# Minibinder case study: the C-terminal domain of a Ger(x)C family spore germination protein

The target is the C-terminal domain of a Ger(x)C family spore germination protein from Bacillus.

Target sequence: MIEKPKITISPIMSSKPILFNIRVEVQAGINEKIKEISDKELITKTEDIIKLEILKSFEKGIEINADIYKLGESLYRQNPRKWKEEVKTDSFYLNEHSIKNLKVKVNLVNSGKLKNQDGS

Starting minibinder, the first baseline: SNMSFFNFIKQLAGMLSIEFRILLIREITKILEKEVEKTGDEEIKEVVKKLKEEEEKLKKKLQ

The structures and the effects of every change described here are computed from models of the interface; none has been measured by experiment.

**Trial 1.** The change is F8Y, in helix 1 of the binder. The F8Y variant is predicted to lose affinity for the target, so the starting design remains the baseline. In that baseline, F8 lies against A28, I30 and I34 of the target, an entirely nonpolar group. The model gives no reliable placement for Y8, so its contacts are unknown. A likely reason for the loss is the hydroxyl group, which tyrosine would bring into a greasy setting.

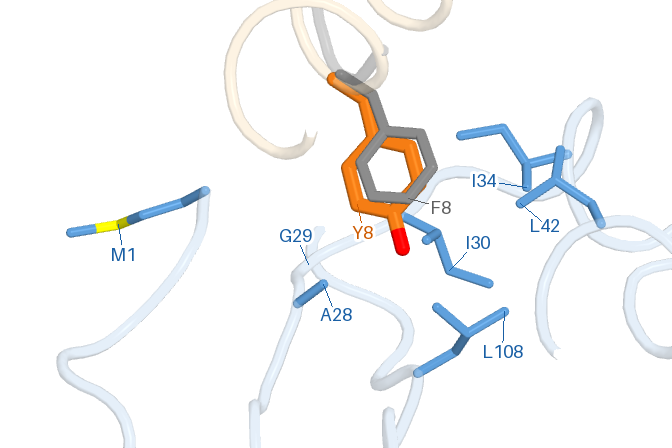
F8Y, with the variant laid onto the earlier design's pose, near target residues A28, I30, I34 and L108; the old side chain is gray, the new one orange and the target's residues blue. In every panel, a dashed line is a polar contact in that particular model; the text goes by what most predictions agree on, which may be fewer bonds.

**Trial 2.** The change is L23Y, in helix 2 of the binder. With L23Y, binding is expected to weaken, and the baseline stands. L23 makes a single nonpolar contact, with target I49. No dependable position emerges for Y23, so what replaces that contact cannot be said. Tyrosine is both larger and more polar than leucine, and either property may suit the neighborhood of I49 poorly.

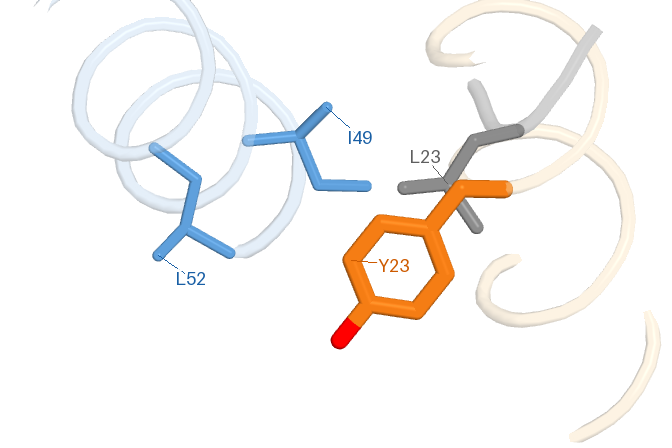
L23Y, shown with target residues I49 and L52.

**Trial 3.** The change is L16R, in the loop between helices 1 and 2 of the binder. Our calculations indicate that L16R strongly disfavors complex formation with the target, and it is not carried forward. L16 rests on I50 and E53 of the target. The modelled placement of R16 is too uncertain to read. Arginine could in principle attract the acidic E53, but the prediction shows no such benefit; the cost of putting a charge where leucine met I50 probably dominates.

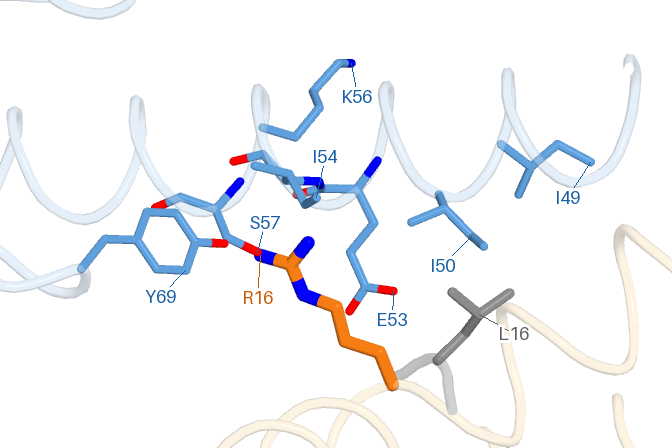
L16R, with the variant laid onto the earlier design's pose, near target residues I50, E53 and K56.

**Trial 4.** The change is L12V, in helix 1 of the binder. What the L12V variant does to predicted binding, relative to the baseline, is reduce it, so L12 stays. This leucine touches I2 and T46 of the target. The position of V12 is not resolved with confidence. Valine is just as nonpolar but smaller, so the loss may reflect less surface buried against those two residues.

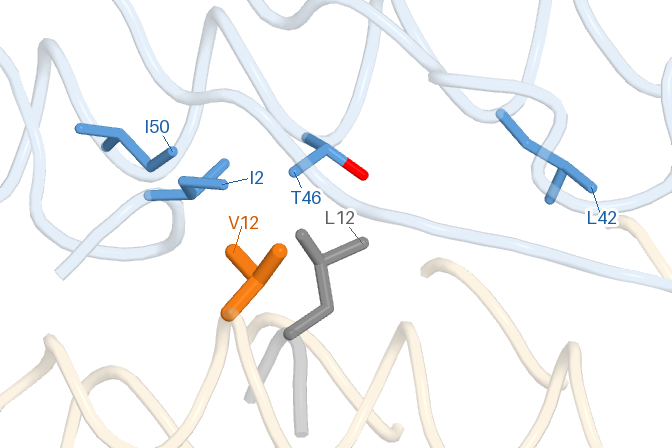
L12V, shown with target residues I2, L42, T46 and I50.

**Trial 5.** The change is S4E, near the start of helix 1 of the binder. S4E on the target: probable improvement. The variant becomes the new baseline. S4 makes only slight contact with target N31, whereas E4 forms a hydrogen bond with it. The longer, charged side chain probably reaches a polar partner that serine hardly engages.

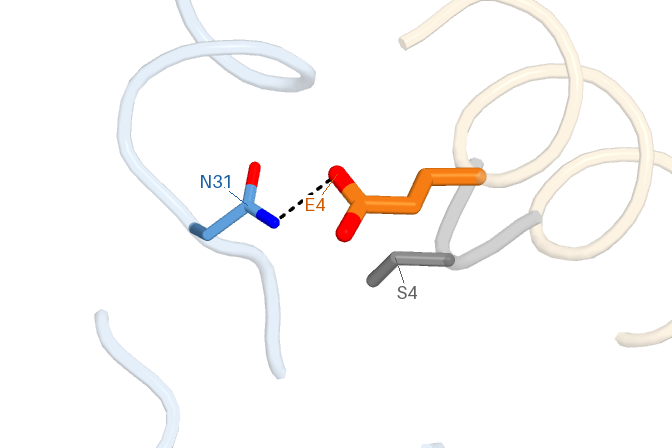
S4E, shown with target residue N31.

**Trial 6.** The change is E4Q, at the position altered in the previous trial. The E4Q variant is predicted to lose a great deal of affinity for the target, and E4 is kept. Yet Q4 still forms a hydrogen bond with target N31, just as E4 does, so the listed contacts do not explain the fall. Glutamine is close to glutamate in size but carries no charge, which suggests that the negative charge itself matters here.

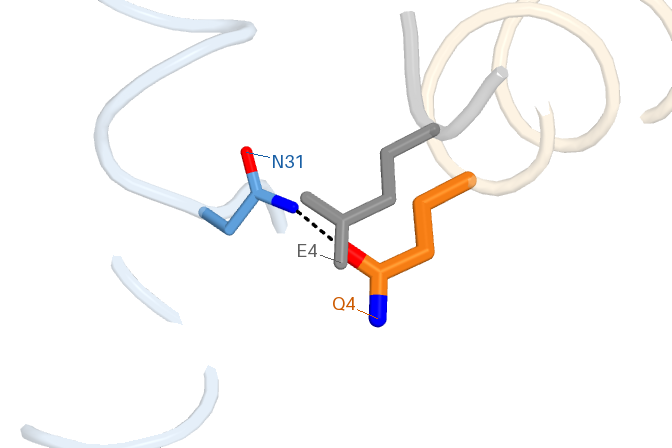
E4Q, shown with target residue N31.

**Trial 7.** The change is F20Q, in helix 2 of the binder. With F20Q, binding is expected to weaken severely, and the baseline is unchanged. F20 covers a broad patch of the target formed by I49, L52, E53 and K56. Q20 has no trustworthy modelled position. Glutamine is polar, and it probably cannot replace the nonpolar surface that phenylalanine offers to I49 and L52.

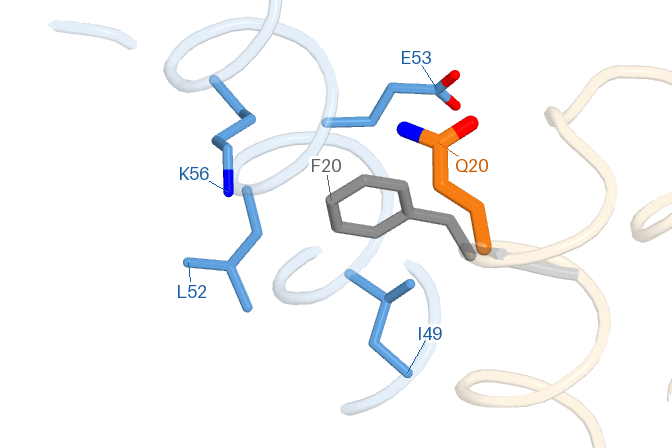
F20Q, with the variant laid onto the earlier design's pose, near target residues I49, L52, E53 and K56.

**Trial 8.** The change is E35R, toward the end of helix 2 of the binder. Our calculations indicate that E35R strongly favors complex formation with the target, and the variant becomes the new baseline. E35 has no lasting contact with the target. R35 forms a salt bridge with D39, and its side chain also hydrogen-bonds to the backbone of I37. Elsewhere, the binder's F5 gains contact with target L42. The reversal from negative to positive charge beside an acidic residue is the likeliest source of the gain.

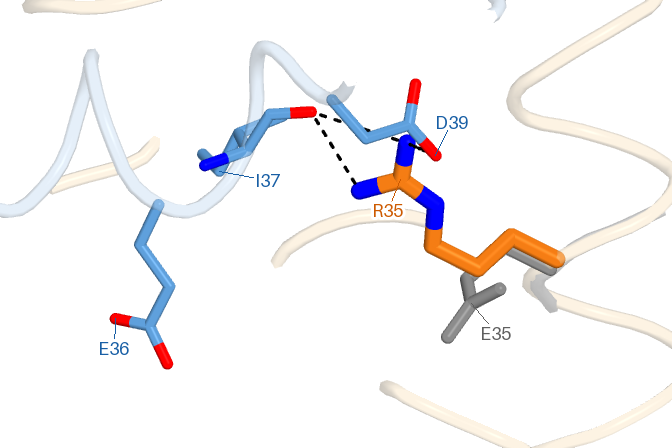
E35R, shown with target residues E36, I37 and D39.

**Trial 9.** The change is R26K, in helix 2 of the binder. What the R26K variant does to predicted binding, relative to the baseline, is essentially nothing, and R26 is retained. Neither side chain keeps a steady contact with the target. Both are also positively charged, so a neutral result is unsurprising.

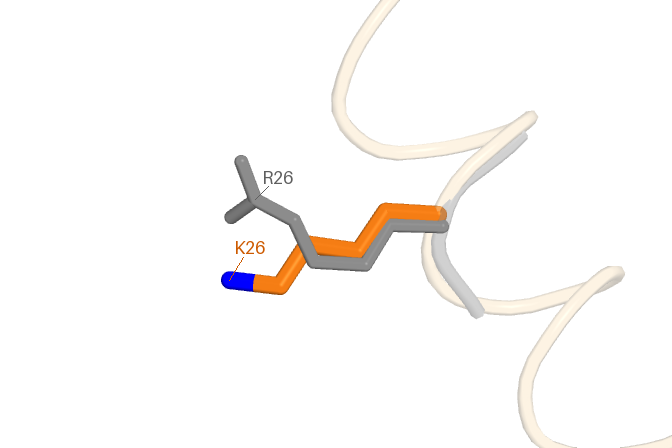
R26K, with no target residue close enough to be drawn.

**Trial 10.** The change is Q11N, in helix 1 of the binder. Q11N on the target: probable wash. The baseline keeps Q11, which lies against target I2. The shorter N11 only grazes that residue. The contact shrinks without a predicted penalty, which suggests that it contributes little.

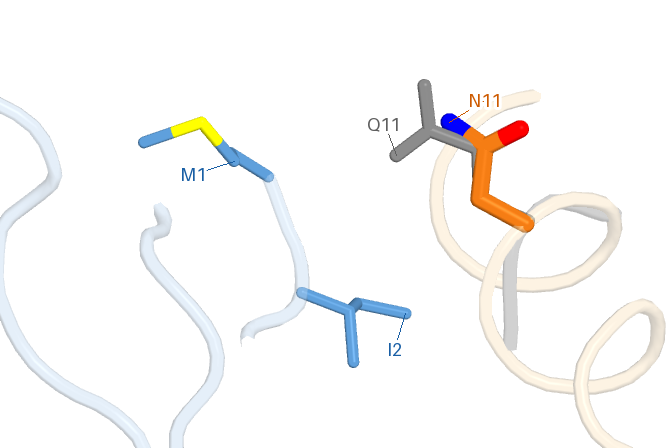
Q11N, shown with target residues M1 and I2.

**Trial 11.** The change is R35N, at the position altered in trial 8. The R35N variant is predicted to lose affinity for the target, so R35 stays. N35 has no steady contact: both the salt bridge with D39 and the hydrogen bond to the backbone of I37 disappear. Nearby, the binder's F5 leaves target L42 while its I31 moves onto it. Asparagine is shorter and uncharged, so it probably cannot replace what arginine provides.

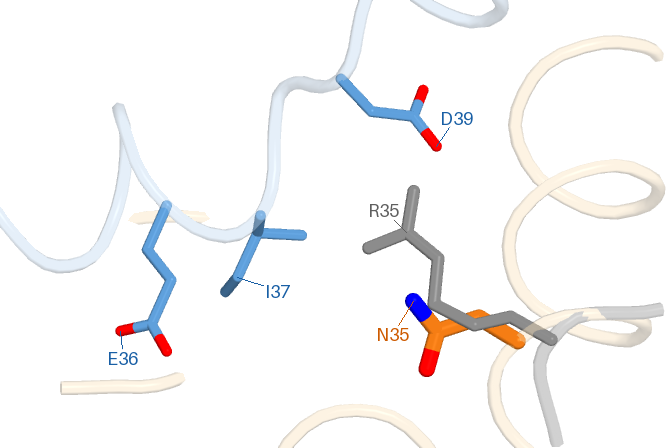
R35N, shown with target residues E36, I37 and D39.

**Trial 12.** The change is F8P, at the position of trial 1. With F8P, binding is expected to weaken severely, and the baseline remains. F8 now touches I2 as well as A28, I30 and I34 of the target; P8 holds none of them. The whole binder shifts in the model. E4 loses its hydrogen bond to N31, and F5 leaves I34 and I37. New contacts form, from L12 to Y69, from I31 to L42 and from R35 to E41, but they evidently do not compensate. Proline fits badly within a helix and also removes the aromatic ring, so both effects may contribute.

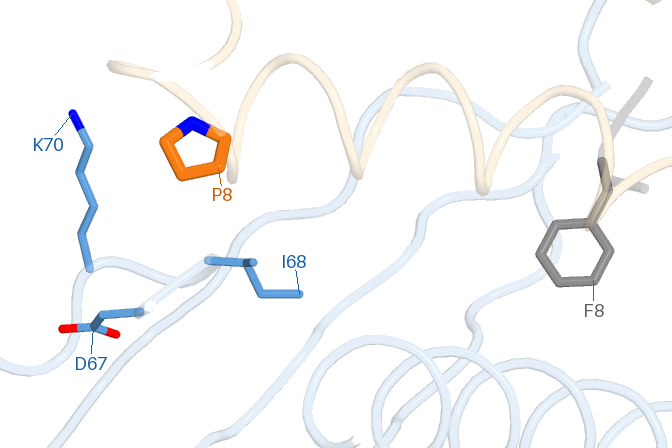
F8P, with the old binder laid onto the new pose, near target residues D67, I68 and K70.

**Trial 13.** The change is F20M, at the position of trial 7. Our calculations indicate that F20M is neutral toward complex formation with the target, and F20 is retained. M20 keeps the contacts with I49 and E53 but gives up those with L52 and K56. Methionine is large and nonpolar, which is probably enough here; an aromatic ring does not seem essential.

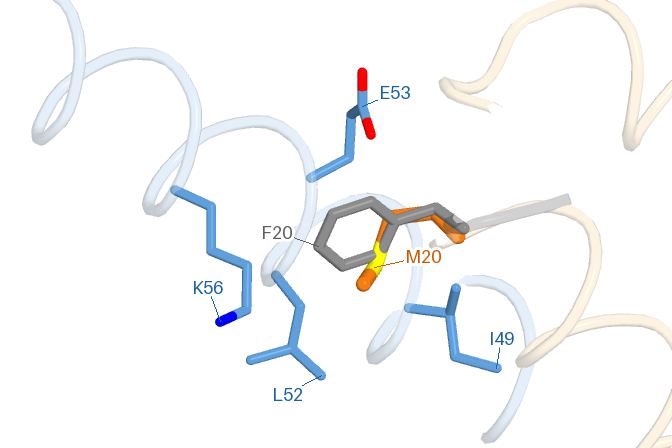
F20M, shown with target residues I49, L52, E53 and K56.

**Trial 14.** The change is I31A, in helix 2 of the binder. What the I31A variant does to predicted binding, relative to the baseline, is reduce it, and I31 stays. The isoleucine lies along E41 and K45 of the target, while A31 makes only faint contact with E41 and L42. Two neighboring contacts also vanish, F5 with L42 and E27 with K45. Alanine is probably too small to fill the space.

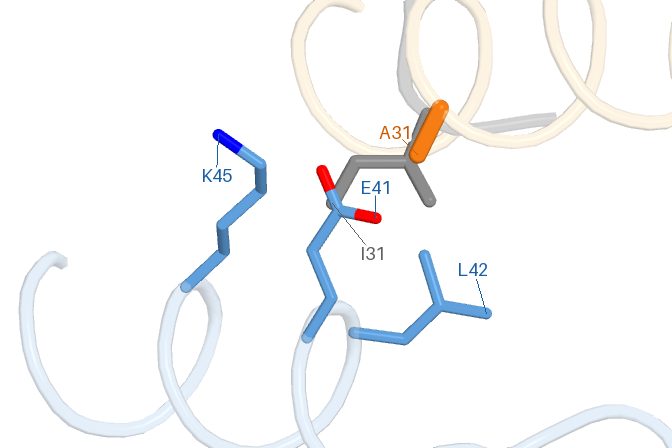
I31A, shown with target residues E41, L42 and K45.

**Trial 15.** The change is S17K, in the loop between helices 1 and 2 of the binder. S17K on the target: probable wash. The baseline keeps S17, which bonds to target E53 through both its backbone and its side chain. K17 preserves the backbone hydrogen bond and lies against E53 instead of making the side-chain one. The binder's E19 also gains a salt bridge with target K60. These gains and losses may roughly cancel.

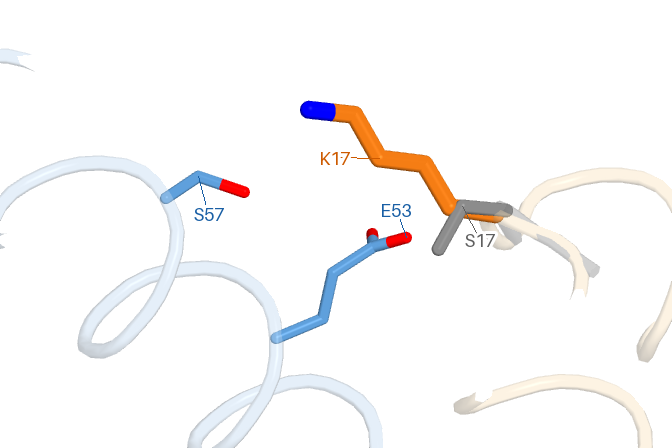
S17K, shown with target residues E53 and S57.

**Trial 16.** The change is F5W, in helix 1 of the binder. The F5W variant is predicted to lose a great deal of affinity for the target, so F5 is kept. W5 touches the same three target residues as F5, namely I34, I37 and L42, so the contacts do not explain the loss. Tryptophan is larger than phenylalanine, and a tight fit at this site is one possible cause.

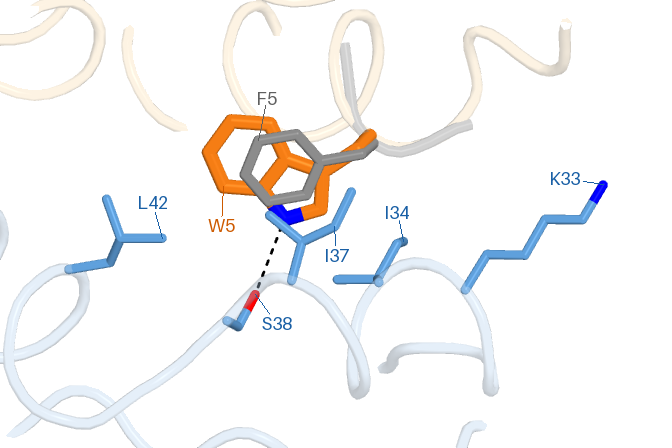
F5W, shown with target residues K33, I34, I37, S38 and L42.

The best design overall is the baseline left after trial 16, which carries S4E/E35R. It is predicted to bind far better than the starting design.

Final design: SNMEFFNFIKQLAGMLSIEFRILLIREITKILEKRVEKTGDEEIKEVVKKLKEEEEKLKKKLQ

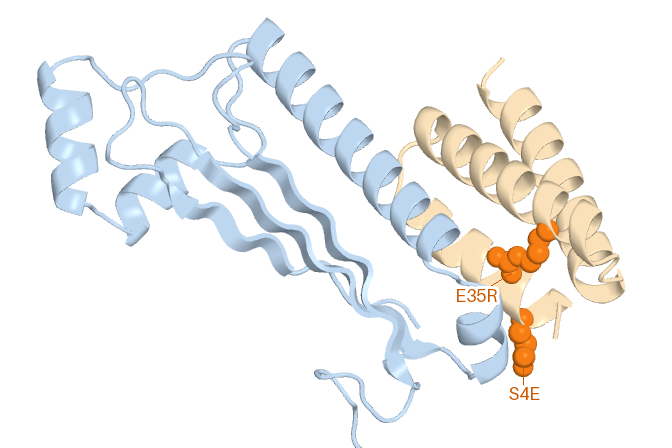
The whole final complex, with the target pale blue, the binder pale orange and the side chains that differ from the start, E4 and R35, as orange spheres.

## What this target asks of a binder

The predictions favor a nonpolar core with charged residues placed at its edges. In helix 1, phenylalanine suits position 5, against I34, I37 and L42, and position 8, against I2, A28, I30 and I34. Tryptophan at the first, and tyrosine or proline at the second, are all expected to cost affinity. Leucine is the better choice at positions 12, 16 and 23, where valine, arginine and tyrosine, respectively, do worse. Position 20 needs a large nonpolar side chain: phenylalanine and methionine score alike, but glutamine fails badly. Position 31 needs more bulk than alanine supplies.

At the edges, charge appears to matter as much as reach. Glutamate is favored at position 4, near N31, over both serine and glutamine, even though glutamine keeps the hydrogen bond. Arginine is favored at position 35, where it meets D39 and the backbone of I37; glutamate and asparagine make neither contact.

Positions 11, 17 and 26 tolerate the one substitution tried at each, so they offer room for other needs. What to avoid is polarity or charge within the nonpolar core, side chains too small to fill it, and proline within helix 1. Contacts alone are an incomplete guide, since E4Q and F5W keep theirs and are still predicted to bind much less well.